The target is a 3D domain-containing protein from Bacteroidales.

Target sequence: MKQLFVILISIIGLATMAQGQSHDVYATMYYATRGGCTASGSRVVPSKVKSGEHRWVALSRDLFKAGYRMGDTIVVTSANNSFVNGYWVVKDKMAGRRKIDFLVHRSDARKFRNGSVTIRKMDDSDEMVVKDGELIVQNN

Starting minibinder: MKLPDIDFSGKELSEEEKEELMKFAEEFIKKHGDNPIVRQLMSLLDVFRKQKRPLMVYKVLEYLVKLLEEEEKQ

The two are predicted to dock like this:
């Protein structure tokens, strides 16, 4: 009886998360350069990209049609690319379909790998947690 | 530092409540802005403020207070 309740609660929680607005997209990066400006009109400041104060991404047009908007905070998940895990802010547009482009400081380029990642909008149930000196996002 | 006492049971905060949150955030960054994690979280707070998500602003501040209290105990 007790085991069945735990399993049922877990299944309901997973089904709810699986029904969320998640998208699998292909991740690439582009370098932060001083004097750059995003499609949203934000100035690129490389030192703030390095510090993690500016965690910015570009999305392809189809993702904006799917409900993502400039200024949204999104949650990125990858098993293979821990550098991209966590929250990011939509600030820019890119060519292609089902694509995300990460604004990266050139000193961090070796931490990034191209590949598939999962994205979703950050919602009010998400929590920010510091683990091992890094800021991560947890869903309750 | 003590978080403002804000009631989120309603759907909208008063302008006074919003001002209290932002005043607290400004004092927090003034005192602790040399800490890189604080700067990162305050940048995220500003995103939530621009999105008109005051509960998320409050949650960031609540977490910041907790983090600094834990550091002081070590």
């Amino acid at each position: 009886m007790k085991q069945l309740f735990v399993i049922l609660i877990s299944i309901i929680g997973l089904a709810t998360m699986a029904q969320g607005q998640s998208h699998d997209v292909y991740a690439t990066m582009y370098y932060a350069t001083r004097g750059g400006c995003t499609a949203s009109g934000s100035r690129v400041v490389p030192s703030k990209v390095k510090s993690g104060e500016h965690r910015w991404v570009a999305l392809s047009r189809d993702l904006f049609k799917a409900g993502y908007r400039m200024g949204d905070t999104i949650v990125v998940t990858s098993a293979n690319n821990s550098f991209v895990n966590g929250y990011w802010v939509v600030k820019d547009k890119m060519a292609g379909r089902r694509k995300i482009d990460f604004l990266v400081h050139r000193s961090d380029a070796r931490k990034f790998r191209n590949g598939s990642v999962t994205i979703r909008k950050m919602d009010d149930s998400d929590e920010m947690v510091v683990k091992d000196g890094e800021l991560i996002v947890q869903n309750n | 530092m003590k978080l403002p006492d804000i009631d989120f049971s309603g759907k909208e905060l008063s302008e006074e409540e919003k001002e209290e949150l932002m005043k607290f955030a400004e004092e927090f960054i003034k005192k602790h802005g040399d800490n890189p994690i604080v700067r990162q979280l305050m940048s995220l707070l500003d995103v939530f403020r621009k999105q008109k998500r005051p509960l998320m602003v409050y949650k960031v501040l609540e977490y910041l207070v907790k983090l600094l209290e834990e550091e002081e105990k070590q």

Every structure and effect on binding described here is computed, not measured.

## Variant 1

Q: Does L41V+L55I in the binder leave binding unchanged?

A: No, predicted binding falls sharply. Binder Leu41 rests against target Leu135, while Leu55 only grazes target Asp124. Both replacements branch near the backbone, which may suit their helices less well, but the variant has no reliable placement on the target to inspect.

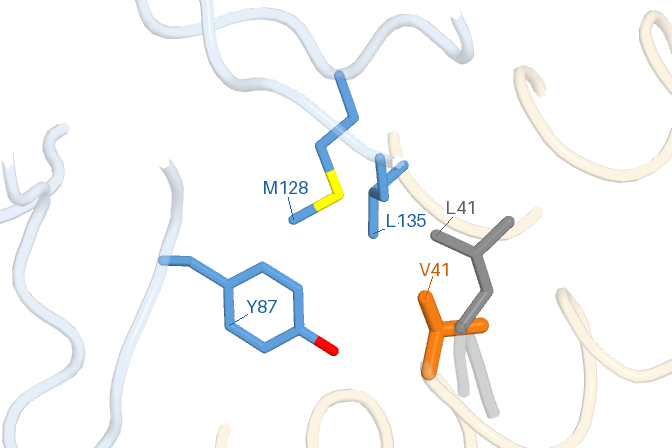
L41V, with the old side chain in gray, the new one in orange, and target Tyr87, Met128 and Leu135 in blue. Only one of the repeated predictions is pictured each time, with dashes for its possible hydrogen bonds; only those that persist from model to model count as bonds in the text.

## Variant 2

Q: After S43A+R53H, how well does this binder bind?

A: Probably far less well. Ser43 hydrogen-bonds to the backbone of target Glu53. The binder's loop residue Arg53 bonds to the target's Met122 backbone and forms a salt bridge with its Asp124. Alanine lacks a hydroxyl and histidine is shorter and mostly neutral, which may be why no convincing complex emerges.

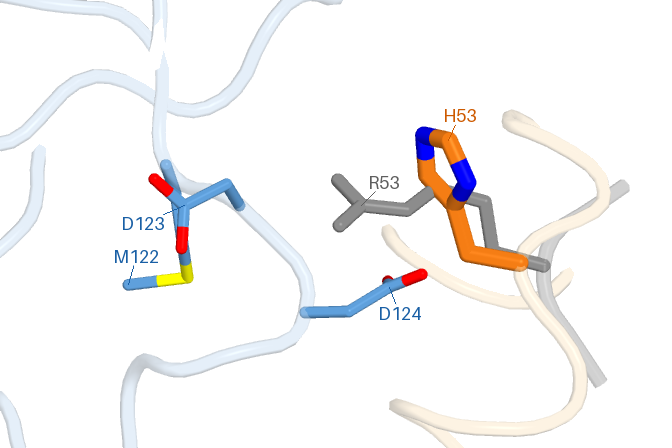
R53H beside target Met122, Asp123 and Asp124.

## Variant 3

Q: Is L44V+R53N a better binder, a worse one, or equivalent?

A: A much worse one in the prediction, with no dependable binding position. Valine may fall short of target Tyr87 and Met128, which Leu44 touches, and neutral asparagine cannot reproduce the salt bridge from Arg53 to target Asp124.

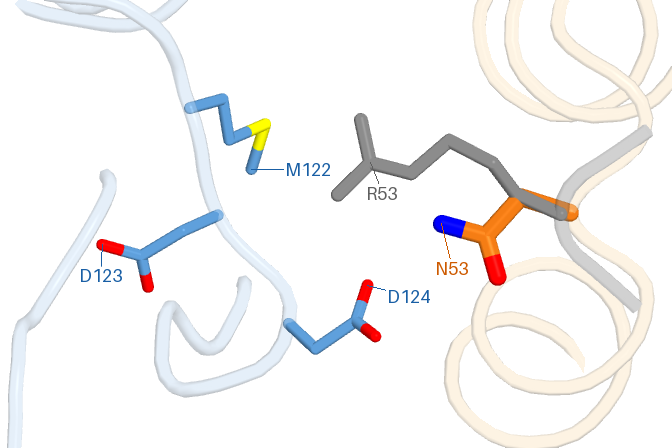
R53N overlaid on the earlier pose, near target Met122 and Asp124.

## Variant 4

Q: Is the effect of L44R+F48Y on affinity enhancing, neutral or detrimental?

A: Strongly detrimental, as modelled. On the binder's second helix, Leu44 meets target Tyr87 and Met128, and Phe48 meets target Thr73 and Met122. A charge and a hydroxyl could be costly to bury there, though the new arrangement is too uncertain to tell.

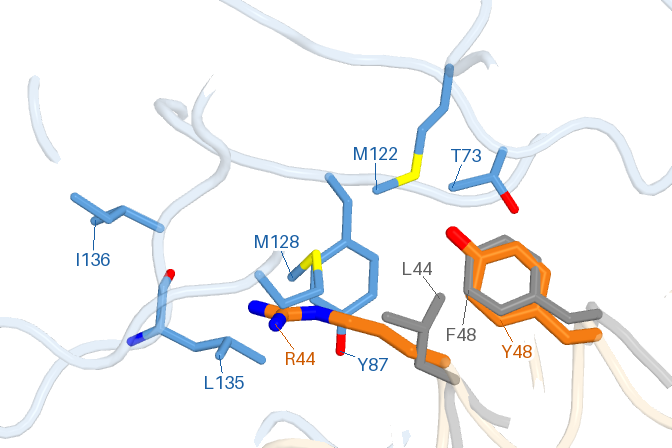
L44R+F48Y overlaid on the earlier pose, with target Thr73, Tyr87, Met122 and Met128.

## Variant 5

Q: Should I worry that I37P+L44A might wreck binding?

A: Yes, binding is predicted to worsen. Pro37 gives up isoleucine's faint contact with target Val130 and Gly133, and Ala44 keeps target Tyr87 but loses Met128. Elsewhere, Met56 gains target Met122 while Leu67 leaves target Val130. Thinner packing or proline's strain on the helix could be responsible.

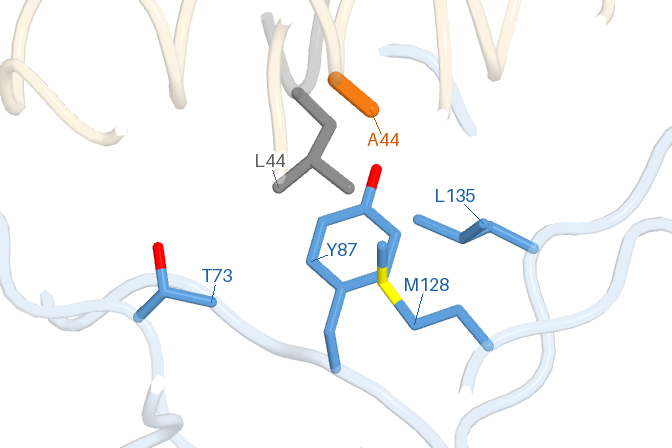
L44A near target Tyr87 and Met128.

## Variant 6

Q: Does I37L+L67V leave binding unchanged?

A: No, computed binding drops steeply, and the binder finds no clear seat. Beforehand, Ile37 skims target Val130 and Gly133, and Leu67 leans on that same valine. These modest contacts do not readily explain so large a loss.

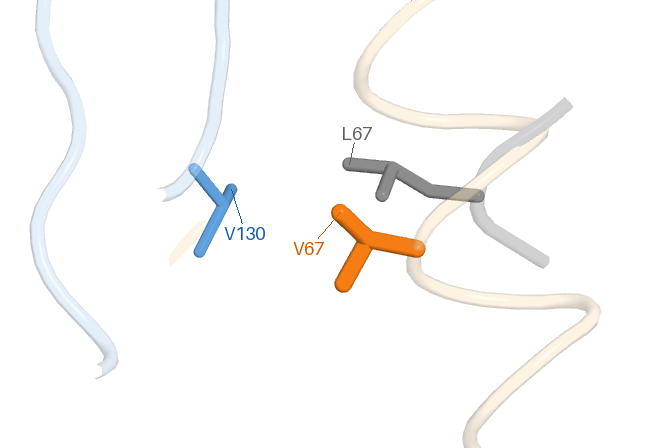
L67V beside target Val130.

## Variant 7

Q: After I29K+Y63F, how well does this binder bind?

A: Probably better than before, and this becomes the working design. Phe63 gives up tyrosine's hydrogen bond to the target's Val130 backbone, but still covers target Met128, Val129 and Val130 and adds Leu135. This greasy patch may prefer a plain ring.

Nearby, Lys59 gains a salt bridge to target Glu127 and Leu41 reaches target Tyr87, while Gln40 and Leu41 lose target Leu135 and Leu44 loses target Met128. Position 29 makes no lasting contact in either form, though it could contribute indirectly.

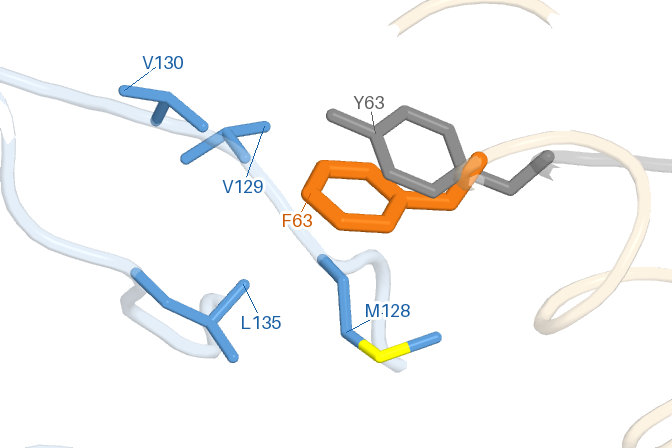
Y63F among target Met128, Val129, Val130 and Leu135.

## Variant 8

Q: Is F48N+M56Q a better binder, a worse one, or equivalent?

A: It is predicted to be far worse, with no trustworthy bound structure. Phe48 lies against target Thr73 and Met122, and Met56 against target Met122 and Asp124. Two polar amides probably make a poor substitute for this nonpolar cover around the target's methionine.

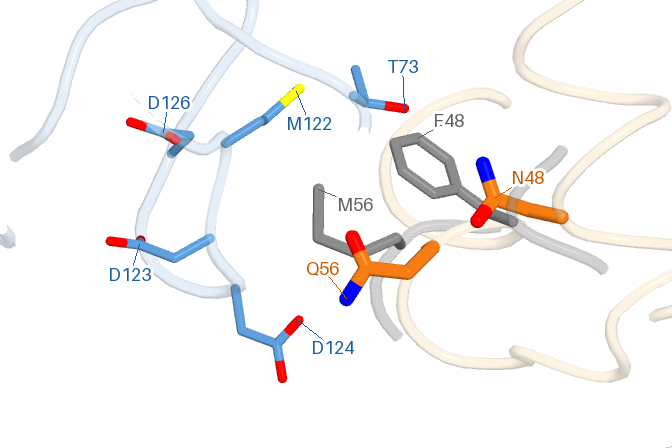
F48N+M56Q overlaid on the earlier pose, near target Thr73, Met122 and Asp124.

## Variant 9

Q: Is R39Y+L44I enhancing, neutral or detrimental for affinity?

A: Highly detrimental to predicted affinity, leaving the binder's position unresolved. Tyrosine cannot keep the salt bridge from Arg39 to target Glu53. Isoleucine is as greasy as Leu44, but its different branching may fit target Tyr87 poorly.

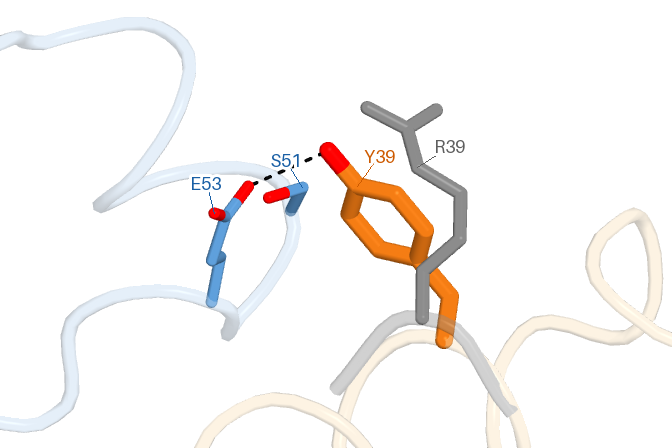
R39Y near target Ser51 and Glu53.

## Variant 10

Q: Should I worry that L41I+F63Y might wreck binding?

A: Yes, binding is predicted to worsen greatly. Ile41 trades target Tyr87 for Leu135, and Tyr63 regains its bond to the target's Val130 backbone but loses Leu135. Some packing returns elsewhere, yet Ser43 loses its hydrogen bond to target Glu53, Lys59 its packing with target Glu127, and Val60 its contact with target Met128. Those losses may outweigh the gains.

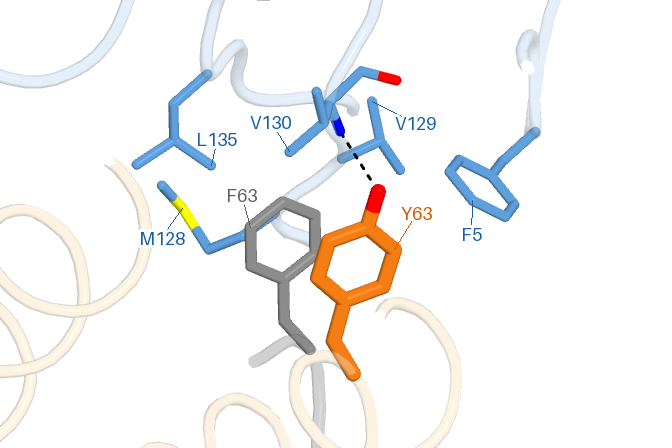
F63Y with target Met128, Val129, Val130 and Leu135.

## Variant 11

Q: Does R39K+L67Q leave binding unchanged?

A: No, predicted binding goes up, and both mutations join the working design. Lys39 still lies against target Glu53, without arginine's salt bridge. Gln67 only brushes target Val130, as leucine does just before the swap, so a polar group may be comfortable there. Leu41 also recovers target Leu135, which may help; the mutated residues' own contacts do not explain the gain.

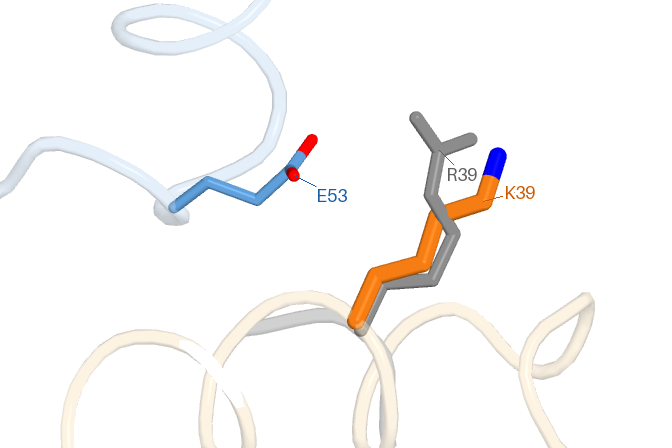
R39K beside target Glu53.

## Variant 12

Q: After R53Q+Q67N, how well does this binder bind?

A: Probably much less well. Gln53 holds neither the target's Met122 backbone nor its Asp124, while Asn67 still skims target Val130. Hydrogen bonds from Gln40 to target Tyr87 and from Lys59 to the target's Asp126 backbone also disappear. Losing arginine's reach and charge seems the likelier cause.

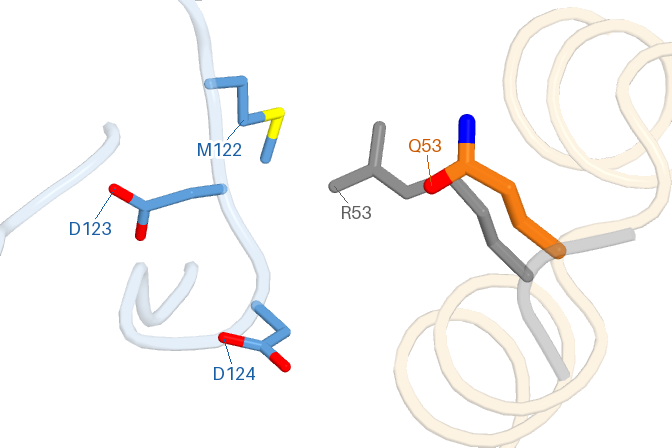
R53Q near target Met122, Asp123 and Asp124.

## Variant 13

Q: Is S43R+M56D a better binder, a worse one, or equivalent?

A: Far worse by computation, with no credible docked arrangement. Arginine may crowd the spot where small Ser43 bonds to the backbone of target Glu53. Met56 sits against target Asp124, which would probably repel another aspartate.

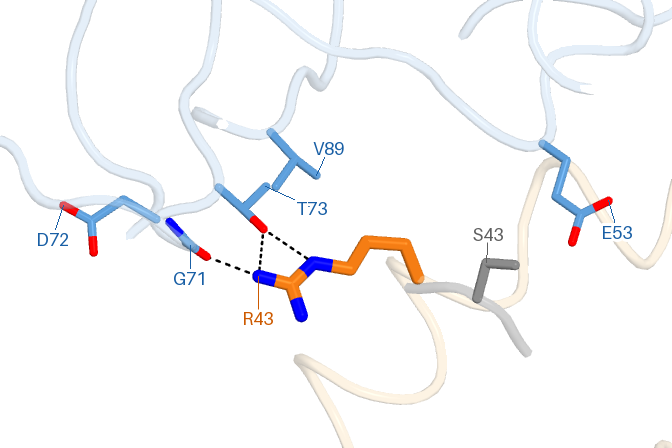
S43R with target Glu53, Asp72, Thr73 and Val89.

## Variant 14

Q: Is L44M+M56N enhancing, neutral or detrimental for affinity?

A: Severely detrimental, as predicted. Met44 keeps target Tyr87 and adds Thr73, but Asn56 hardly reaches target Asp124, where methionine makes firm contact. Leu135 on the target gains Ile37 and Gln40 as neighbors, while Lys39 leaves target Glu53 and Gln40 loses its bond to target Tyr87. The new packing apparently cannot compensate.

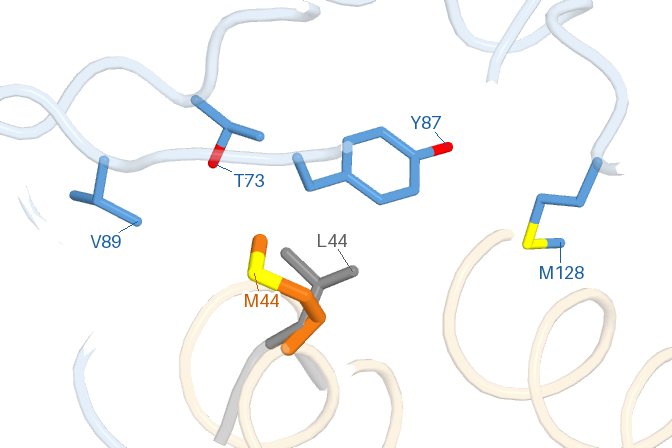
L44M among target Thr73, Tyr87, Val89 and Met128.

## Variant 15

Q: Should I worry that S43A+F63Y might wreck binding?

A: Yes, binding is expected to be far weaker. Ala43 still touches target Glu53 but cannot hydrogen-bond to its backbone. Tyr63 keeps phenylalanine's nonpolar neighbors, adding a hydroxyl that finds no partner on the target. The lost bond, the unpaired hydroxyl or both could account for the drop.

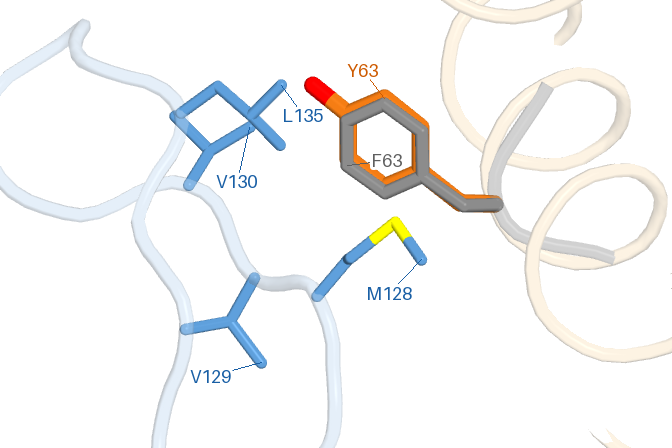
F63Y against target Met128, Val129, Val130 and Leu135.

## Variant 16

Q: Does L41K+Q67R leave binding unchanged?

A: No, modelled binding goes down a long way, and no settled complex appears. Leu41 nestles against target Tyr87 and Leu135, probably an awkward place for lysine's charge. Gln67 has only glancing contact with target Val130, so the arginine's role is harder to judge.

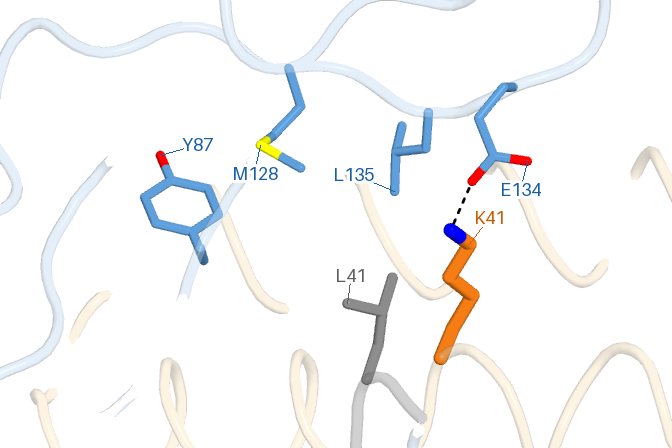
L41K near target Tyr87, Met128 and Leu135.

## Variant 17

Q: After I37L+P54Y, how well does this binder bind?

A: Probably better than before, so the working design takes both mutations. Leu37, like isoleucine, just grazes target Leu135, and neither residue at 54 holds a steady contact. The contacts leave the gain unexplained, though replacing proline might alter how the third helix sits. I37L also appears in the much poorer variant 6, so it is no guarantee of improvement.

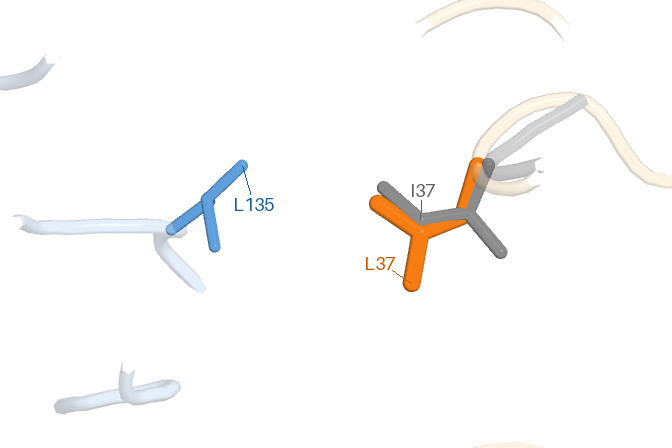
I37L beside target Leu135.

## Variant 18

Q: Is L44F+V60E a better binder, a worse one, or equivalent?

A: A far worse one, according to the prediction. Where Leu44 contacts only target Tyr87, Phe44 also reaches target Arg55, Gly86 and Met128. Glu60 replaces valine's nonpolar contact with target Met128 with a charged one. The binder shifts, parting Lys39 from target Glu53 and breaking the bond from Gln40 to target Tyr87. Bulk, misplaced charge or both may drive the move.

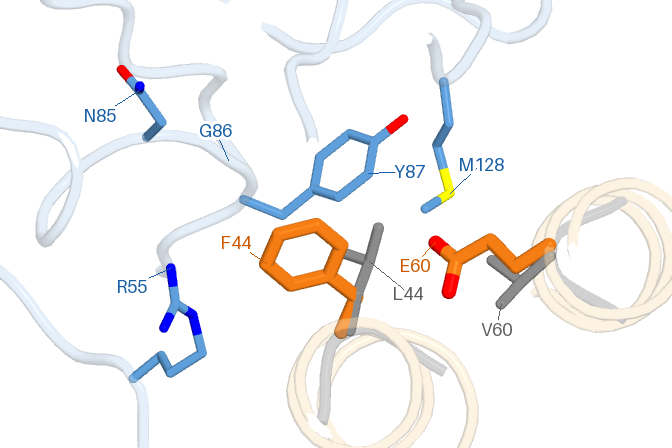
L44F+V60E with the old binder overlaid on the new pose, near target Arg55, Tyr87 and Met128.

## The best design

Variant 17 is the best overall and is predicted to bind far better than the starting design. It carries I29K+I37L+R39K+P54Y+Y63F+L67Q.

Final sequence: MKLPDIDFSGKELSEEEKEELMKFAEEFKKKHGDNPLVKQLMSLLDVFRKQKRYLMVYKVLEFLVKQLEEEEKQ

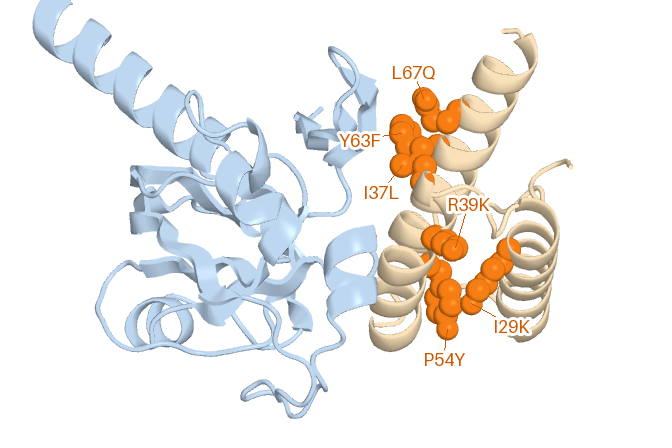
The final complex, with the target in pale blue, the binder in pale orange and side chains changed from the start as orange spheres.

## What this target wants

The predictions favor a nonpolar face built from the binder's second and third helices. Leucines at 41 and 44 meet target Tyr87, Phe48 and Met56 cover target Met122, and Val60 touches target Met128. At 63, phenylalanine appears to suit target Met128, Val129, Val130 and Leu135 better than tyrosine does.

They also favor keeping specific polar links: a small hydroxyl at 43 for the backbone of target Glu53, glutamines at 40 and 51 for target Tyr87 and the Gly71 backbone, and long, positive Arg53 and Lys59 for target Asp124 and Glu127. Binder positions 37, 39 and 67 have some latitude, accepting leucine, lysine and glutamine respectively.

Variants fare poorly in the predictions when they put charged or polar groups on the nonpolar face, change the size or shape of Leu44, or replace Ser43 or Arg53. Because the mutations all come in pairs, each single-position preference remains an inference.